Side-chain replacements in a nanobody against a Chromatiaceae nucleotidyl transferase domain

Target, a polymerase nucleotidyl transferase domain-containing protein, possibly one domain of it: MSATLSIDPQQRELLLTLLRQWLPGTAVWAYGSRVNGTARPNSDLDLVAFAPPTRRQLLPAAREALDESNLPFLVDLHGWDELPARFHDNIRSNYVVLQAVGPPELQRQ

Starting nanobody: QVQLQESGGGLVQAGGSLRLSCAASGNRLGGRIKGWYRQAPGKEREFVAAIASYGLTDYADSVKGRFTISRDNAKNTVYLQMNSLKPEDTAVYYCASVSGTYWGQGTQVTVSS

The two are predicted to dock like this:
């Protein structure tokens, strides 16, 4: 259970299933209002994926899968390198890990 | 289909102000992080400003203190207030999703000396 991520347990379960399916092997963090305690029921869910260049083409399909899901809010998924620099500092200060795979170069090489 | 439409460009004297608008259509752009980018003749496109749905903003150093990005979530619109304009601000200004997937057609801003 992530006490700091403001989504229902069934929504979390669906989200994790979609992330595992569409972003396999890719670390994903949540940030923004659903992590900093300011979310409303219809707030966006902000996600960042640490997709190396070889997996970057997965992002559009993952976005589409999340958009077509039964989640009742918009999921705003970005690659880490797509975000402006101040967003990196903001995210590092307050995030929840949704999918925790190590960097590909550090996984069981 | 997702569309971004810029407006508000034009010709203005140095020291003047303009306000650009970016209207987003489509149900999947309302809360997305959006930004403004610009491209001057002969130069690469550069980041100007971005704003998240929860209010976080970022600016290029060259525009800090002069430009302000804002959003009206009810109108699904992002604004760029440009004050104290300089000739070097002359460029085509593009509204885009920060992912780079969706871009507007661009609006010309020309700052005369």
């Amino acid at each position: 259970m992530s006490a700091t991520l403001s989504i229902d347990p069934q929504q979390r379960e669906l989200l994790l299933t979609l992330l595992r399916q569409w972003l396999p092997g890719t670390a994903v963090w949540a940030y923004g209002s659903r992590v900093n305690g300011t979310a409303r029921p219809n707030s966006d869910l902000d996600l960042v994926a640490f997709a190396p260049p070889t997996r970057r083409q997965l992002l559009p399909a993952a976005r589409e899968a999340l958009d077509e899901s039964n989640l009742p809010f918009l999921v705003d998924l970005h690659g880490w390198d797509e975000l402006p620099a101040r967003f990196h500092d903001n995210i590092r200060s307050n995030y929840v890990v949704l999918q925790a795979v190590g960097p590909p170069e550090l996984q069981r090489q | 289909q997702v569309q971004l439409q810029e407006s508000g460009g034009g010709l203005v004297q140095a020291g003047g102000s303009l306000r650009l608008s970016c209207a987003a259509s489509g149900n999947r752009l309302g809360g997305r992080i959006k930004g403004w980018y610009r491209q001057a003749p002969g130069k690469e496109r550069e980041f100007v400003a971005a704003i998240a749905s929860y209010g976080l903003t970022d600016y290029a150093d060259s525009v800090k203190g002069r430009f302000t990005i804002s959003r009206d979530n009810a109108k699904n619109t992002v604004y760029l207030q440009m004050n104290s304009l300089k000739p070097e601000d002359t460029a085509v200004y593009y509204c885009a999703s920060v992912s780079g997937t969706y871009w507007g057609q661009g609006t010309q801003v020309t700052v005369s000396s």

The site on the target combined an acidic patch (D44, D46, D67, D76) with a largely nonpolar surface around H78, P84 and F87. The binder met it mainly through CDR1 and CDR2. Numbering ran sequentially along each chain, without an antibody scheme. All structures and outcomes here were computed, and none was measured. Each step was made on the best design so far, called the working design.

Step 1 was R32K+A52D+Y54W+D58M. Binder R32 had formed salt bridges with target D67 and D76, while A52 touched target F87, Y54 hydrogen-bonded to target N90, and D58 to the target backbone at A85 and R86. When these replacements were introduced, predicted binding was greatly weakened. No reliable pose emerged. A charge placed against F87 may have been costly, but no single cause could be isolated.

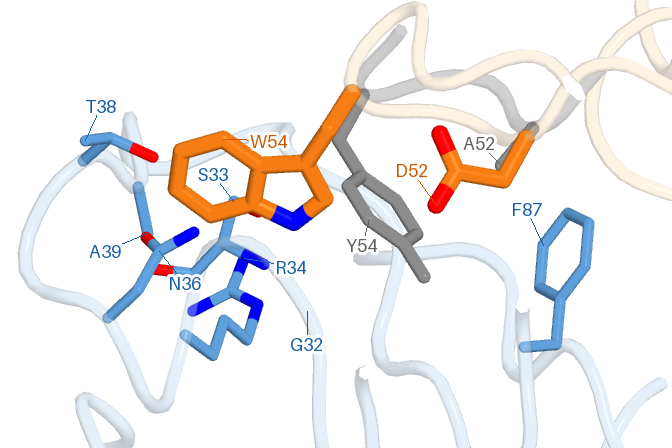
Y54W and A52D overlaid on the earlier pose near target G32, S33 and F87, with old side chains gray, new ones orange and target residues blue. These views use one predicted model apiece and draw its polar contacts as dashes; the discussion ignores those that don't recur across predictions.

Step 2 was R28K+V98L. Binder R28 had paired with target E64, D67 and E68, and V98 had rested on target H78. This form was predicted to grip more tightly and became the working design. K28 gave up the salt bridges and only grazed target L74, while L98 reached target L83 and P84 as well as H78. Binder D58 also gained contact with target F87. The longer leucine plausibly covered the nonpolar surface better, though neither replacement was tested alone.

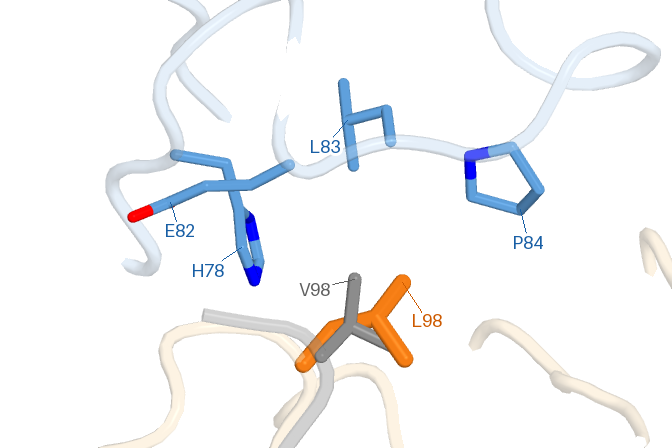
V98L beside target H78, E82, L83 and P84.

Step 3 was D58T. The aspartate had lain against target P84, R86 and F87 and hydrogen-bonded to the backbone of A85 and R86. With threonine present, the binder's hold was expected to loosen. T58 kept the packing but lost those hydrogen bonds, and binder F47 came off target P84. A carboxylate probably suited that stretch of backbone better than a short hydroxyl side chain.

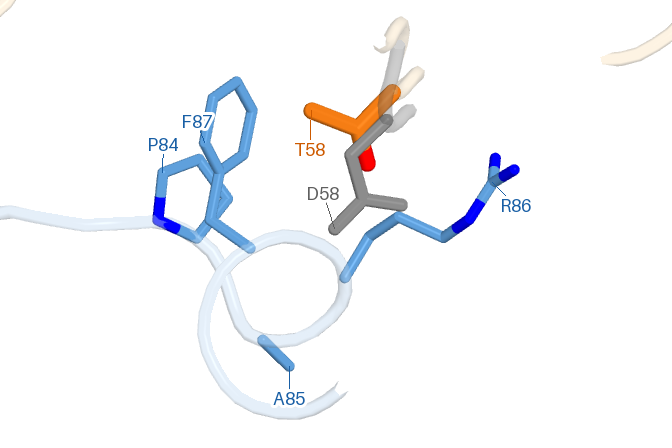
D58T with target P84, A85, R86 and F87.

Step 4 was R32T+A50S+A52E+D58E. Binder R32 had bridged target D67 and D76, the alanines had sat at or near target F87, and D58 had held the target backbone. With these introduced, modelled binding was much weaker. The binder could not be placed with confidence. Removing a positive charge and adding a negative one probably suited the acidic site poorly.

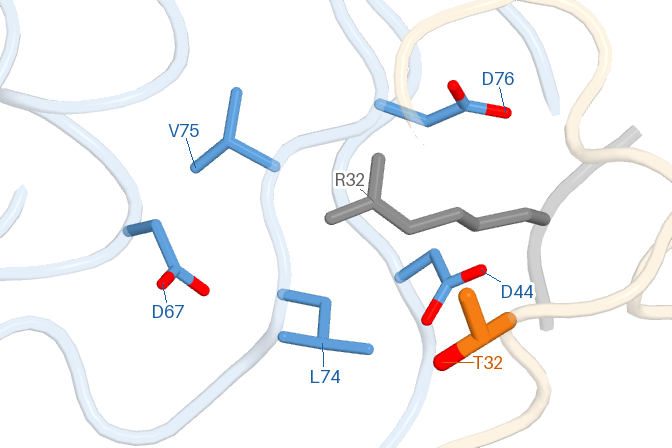
R32T with target D44, D67, L74 and D76.

Step 5 was G31V+I33L+Y54T+T101P. Binder G31 and T101 had scarcely reached the target, whereas I33 lay on target H78 and F87, and Y54 met target Y31, G32 and N90. This form was predicted to grip far less tightly. It gave no dependable pose. Losing the tyrosine's reach was one possible cause, and proline's constraint on CDR3 another.

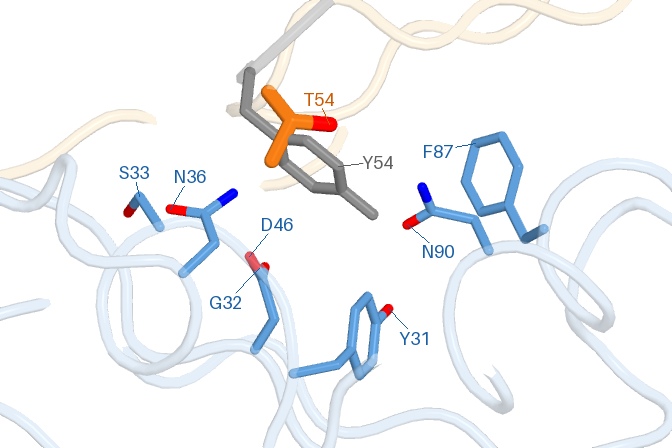
Y54T among target Y31, G32, D46 and N90.

Step 6 was R32W+Y54V. The arginine had paired with target D67 and D76, and the tyrosine had leaned on target Y31 and G32 while bonding to N90. With both replaced, the computed hold loosened sharply. No convincing complex formed, possibly because tryptophan could not supply the charge, nor valine the hydroxyl.

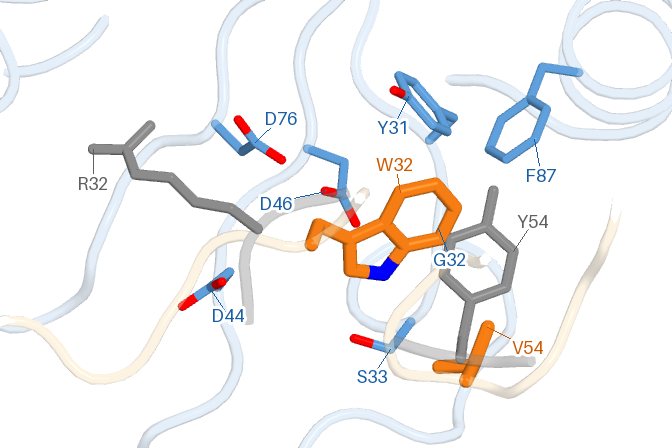
R32W and Y54V overlaid on the earlier pose, with target Y31, G32, D44 and D76.

Step 7 was R32N+I33R+A52W+Y54V. Binder R32 had engaged the target's aspartates, I33 and A52 had shared target F87, and Y54 had bonded to target N90. When this set went in, predicted binding fell steeply. There was no trustworthy pose to inspect. An arginine at the neighbouring position apparently could not make up for the combined changes.

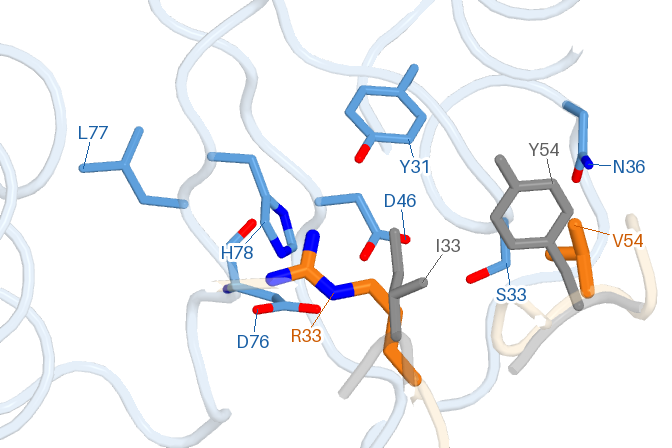
Y54V and I33R overlaid on the earlier pose, with target Y31, D46, D76 and H78.

Step 8 was A52I+Y54L+D58W+L98N. Binder A52 had touched target F87, Y54 target N90, D58 the target's P84 to F87 stretch, and L98 target H78, L83 and P84. The resulting form had a far weaker modelled grip. Its placement was uncertain, but crowding around F87 and lost hydrogen bonds were plausible causes.

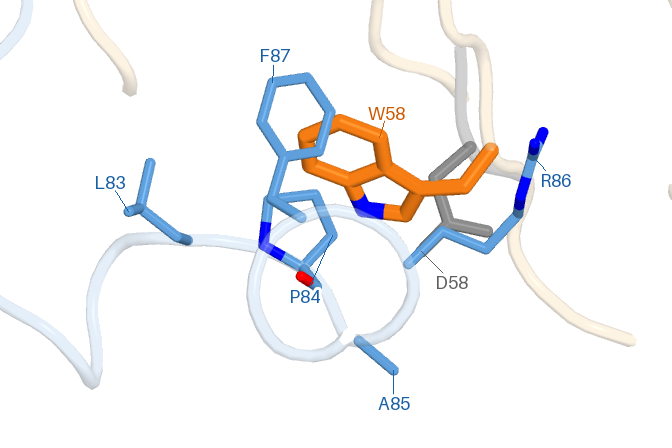
D58W overlaid on the earlier pose, beside target L83 through F87.

Step 9 was D58I, at the residue that hydrogen-bonded to the backbone of target A85 and R86. With isoleucine present, the hold was predicted to loosen greatly. This replacement alone left no reliable pose. Isoleucine is branched like threonine but lacks its hydroxyl, so the larger loss suggested that the position needed polarity, best supplied by aspartate.

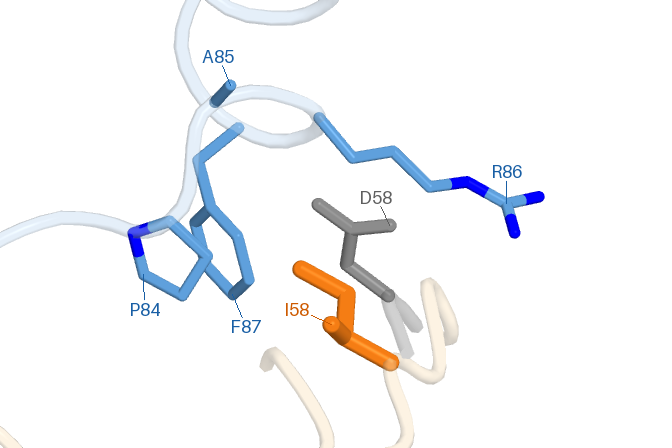
D58I with target P84, A85, R86 and F87.

Step 10 was G31R. The glycine had only brushed target D44 and D76. When arginine was introduced, predicted binding improved, and the replacement joined the working design. R31 formed a salt bridge with target D44 and lay against L74. Binder K28 gained a hydrogen bond to the target backbone at D67, while binder R32 and S99 lost backbone hydrogen bonds. An added positive charge at the acidic patch probably outweighed those losses.

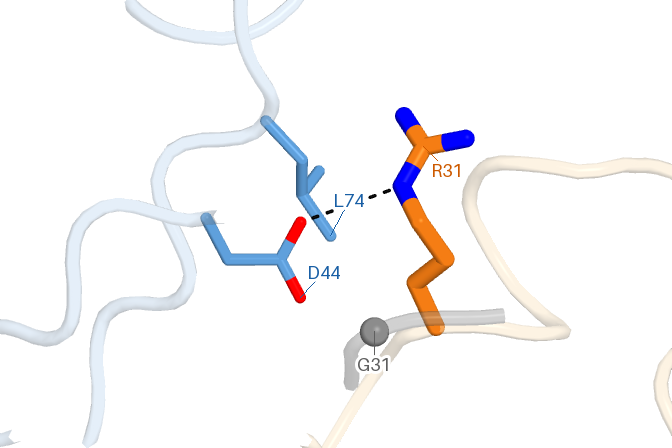
G31R with target D44 and L74.

Step 11 was R32N. The arginine had bridged target D67 and D76 and rested on L74. The R32N form was predicted to grip much less tightly. N32 made only glancing contact with target D44 and D76, and binder R31 lost its own salt bridge. Asparagine seemed unable, being short and neutral, to anchor this part of CDR1.

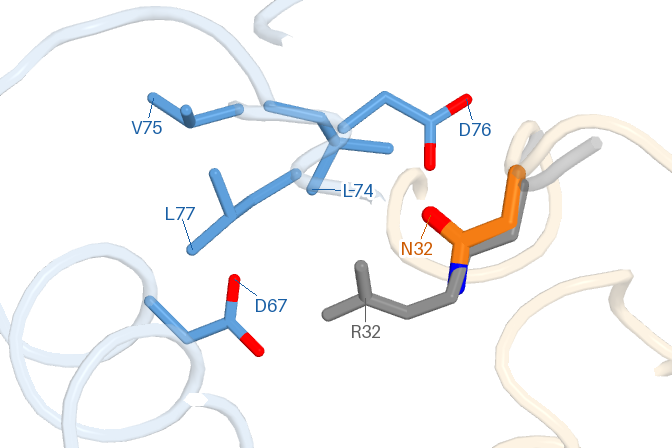
R32N with target D67, L74, V75 and D76.

Step 12 was I33A+S53T+S99T+T101D. Binder I33 had covered target H78 and F87, S53 had hydrogen-bonded to target D44, and S99 and T101 had both skimmed target R63. With these replacements present, the computed hold tightened, and all were carried forward. A33 lost the side-chain packing but kept its backbone hydrogen bond to target D76. T53 settled against target D44, D46 and D76, bonding to D46. T99 met target R63, D101 formed a salt bridge with it, and binder L98 reached target F87. The new charge pair and threonine packing may both have helped, but their shares could not be separated.

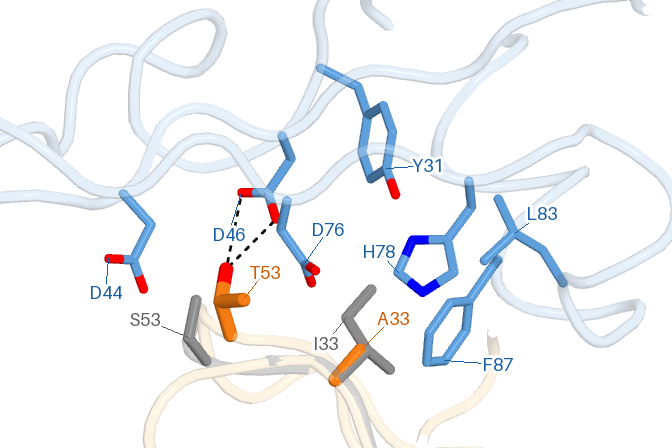
S53T and I33A with target D44, D46, D76, H78 and F87.

Step 13 was R32H+T53F+L56V+T99V. Binder R32 and T53 had engaged the acidic patch, L56 had lain across target R86, F87 and N90, and T99 against target R63. Once these were introduced, modelled binding was greatly weakened. No pose was dependable. A mostly neutral histidine and a bulky phenyl ring were probably poor partners for clustered carboxylates.

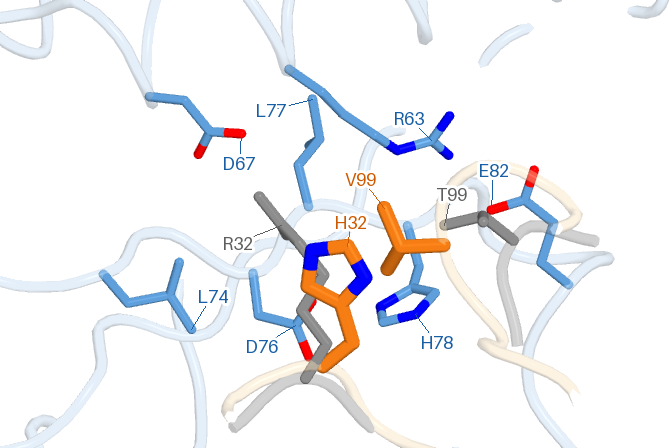
R32H and T99V overlaid on the earlier pose, with target R63, D67, D76 and H78.

Step 14 was R32H+L98I. Besides making its salt bridges, binder R32 had bonded to the target backbone at V75, and L98 had touched target F87. This form had a far looser predicted grip. H32 touched target L74 and hydrogen-bonded to D76 but made no salt bridge, and I98 met target H78 instead of F87. Lost charge pairing was the likelier cause, given R32N, although L98I may have contributed.

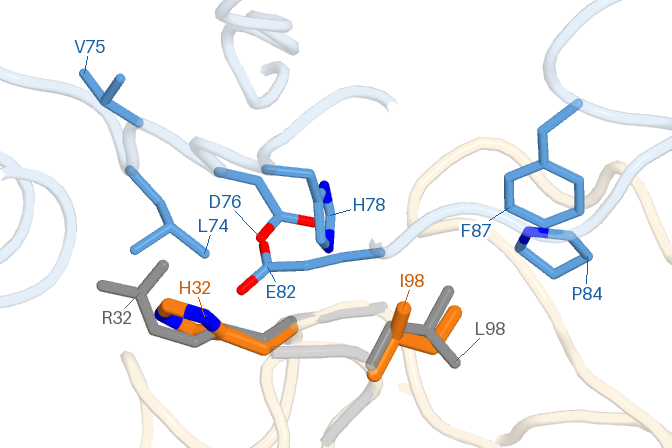
R32H and L98I with target L74, D76, H78 and F87.

Step 15 was R31T+A52M+L56I+L98Q. Binder R31 had held target D44 and the backbone of N42, and the other three had all contacted target F87. With this set present, the hold was expected to loosen severely. The complex could not be modelled with confidence, perhaps because the acidic and nonpolar contacts were disturbed together.

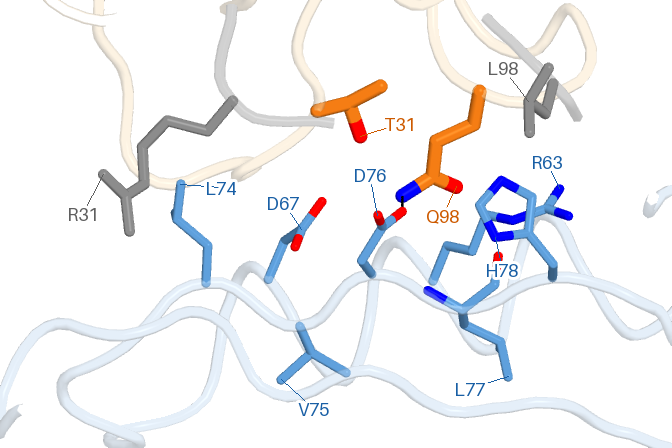
L98Q and R31T overlaid on the earlier pose, with target D67, L74, D76 and H78.

Step 16 was A33Y. The alanine had bonded to target D76 through its backbone. When tyrosine was introduced, predicted binding was weakened. Y33 hydrogen-bonded to target Y31 and D46 and also touched D76, H78, L83 and F87. However, binder K28, R32 and T53 lost packing against target L74, D76 and D44, respectively. The large ring seemed to win its contacts by displacing its neighbours.

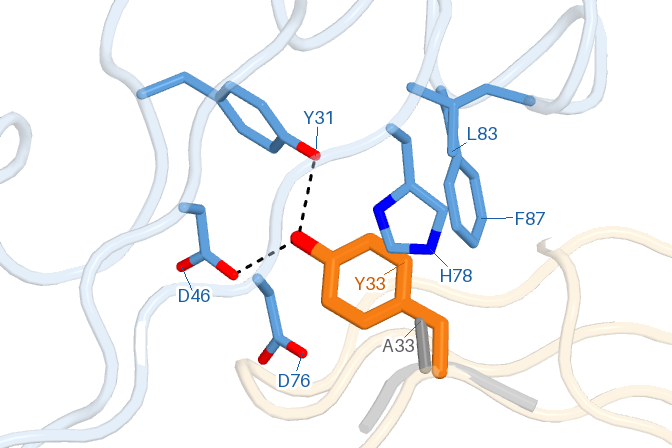
A33Y among target Y31, D46, D76, H78, L83 and F87.

Step 17 was I51L+L98R+T99S+D101N. Binder I51 had grazed target F87, L98 had rested on it, and T99 and D101 had engaged target R63. This form was computed to grip far less tightly. No credible pose remained. Putting a charge by F87 and neutralizing the partner of R63 were both possible reasons.

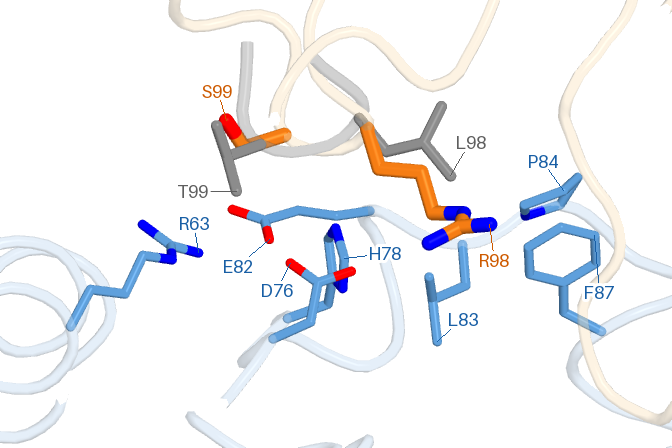
L98R and T99S overlaid on the earlier pose, with target R63, H78 and F87.

The best design overall came from step 12 and carried R28K+G31R+I33A+S53T+V98L+S99T+T101D. It was predicted to bind far better than the start, with a confidently modelled interface.

Final sequence: QVQLQESGGGLVQAGGSLRLSCAASGNKLGRRAKGWYRQAPGKEREFVAAIATYGLTDYADSVKGRFTISRDNAKNTVYLQMNSLKPEDTAVYYCASLTGDYWGQGTQVTVSS

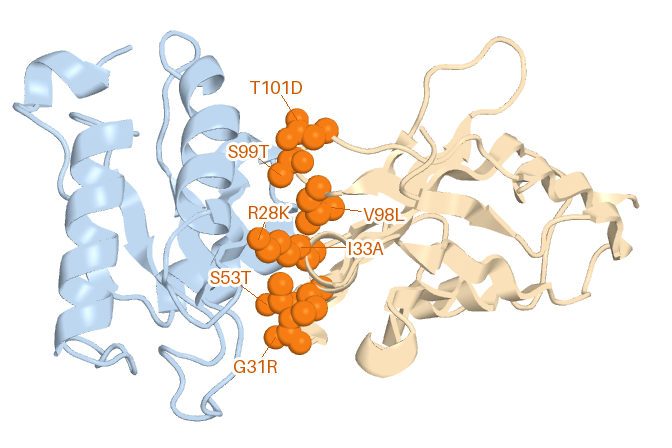
The final complex, with the target pale blue, the binder pale orange and side chains that differ from the start as orange spheres.

The predictions favored positive charge on CDR1 facing the target's acidic patch, with binder R32 reaching target D67 and D76 and binder R31 reaching target D44. They also favored aspartate at binder position 58, bonding to the target backbone at A85 and R86. Single replacements supported each of these choices.

Around target F87, the favored binder side chains were nonpolar and modest in size: A50, A52, L56 and L98. Binder Y54 offered a ring to target Y31 and G32 and a hydrogen bond to N90, T53 fitted a small polar group among the target's aspartates, and T99 and D101 met target R63. These preferences were less certain, because those positions changed only in combinations.

The predictions argued against giving up the arginine at binder position 32, putting threonine or isoleucine at 58, or forcing a bulky ring into 33, where extra contacts did not mean a better design. More tentatively, they disfavored large or charged residues at 52, polar ones at 98, and losing the tyrosine at 54.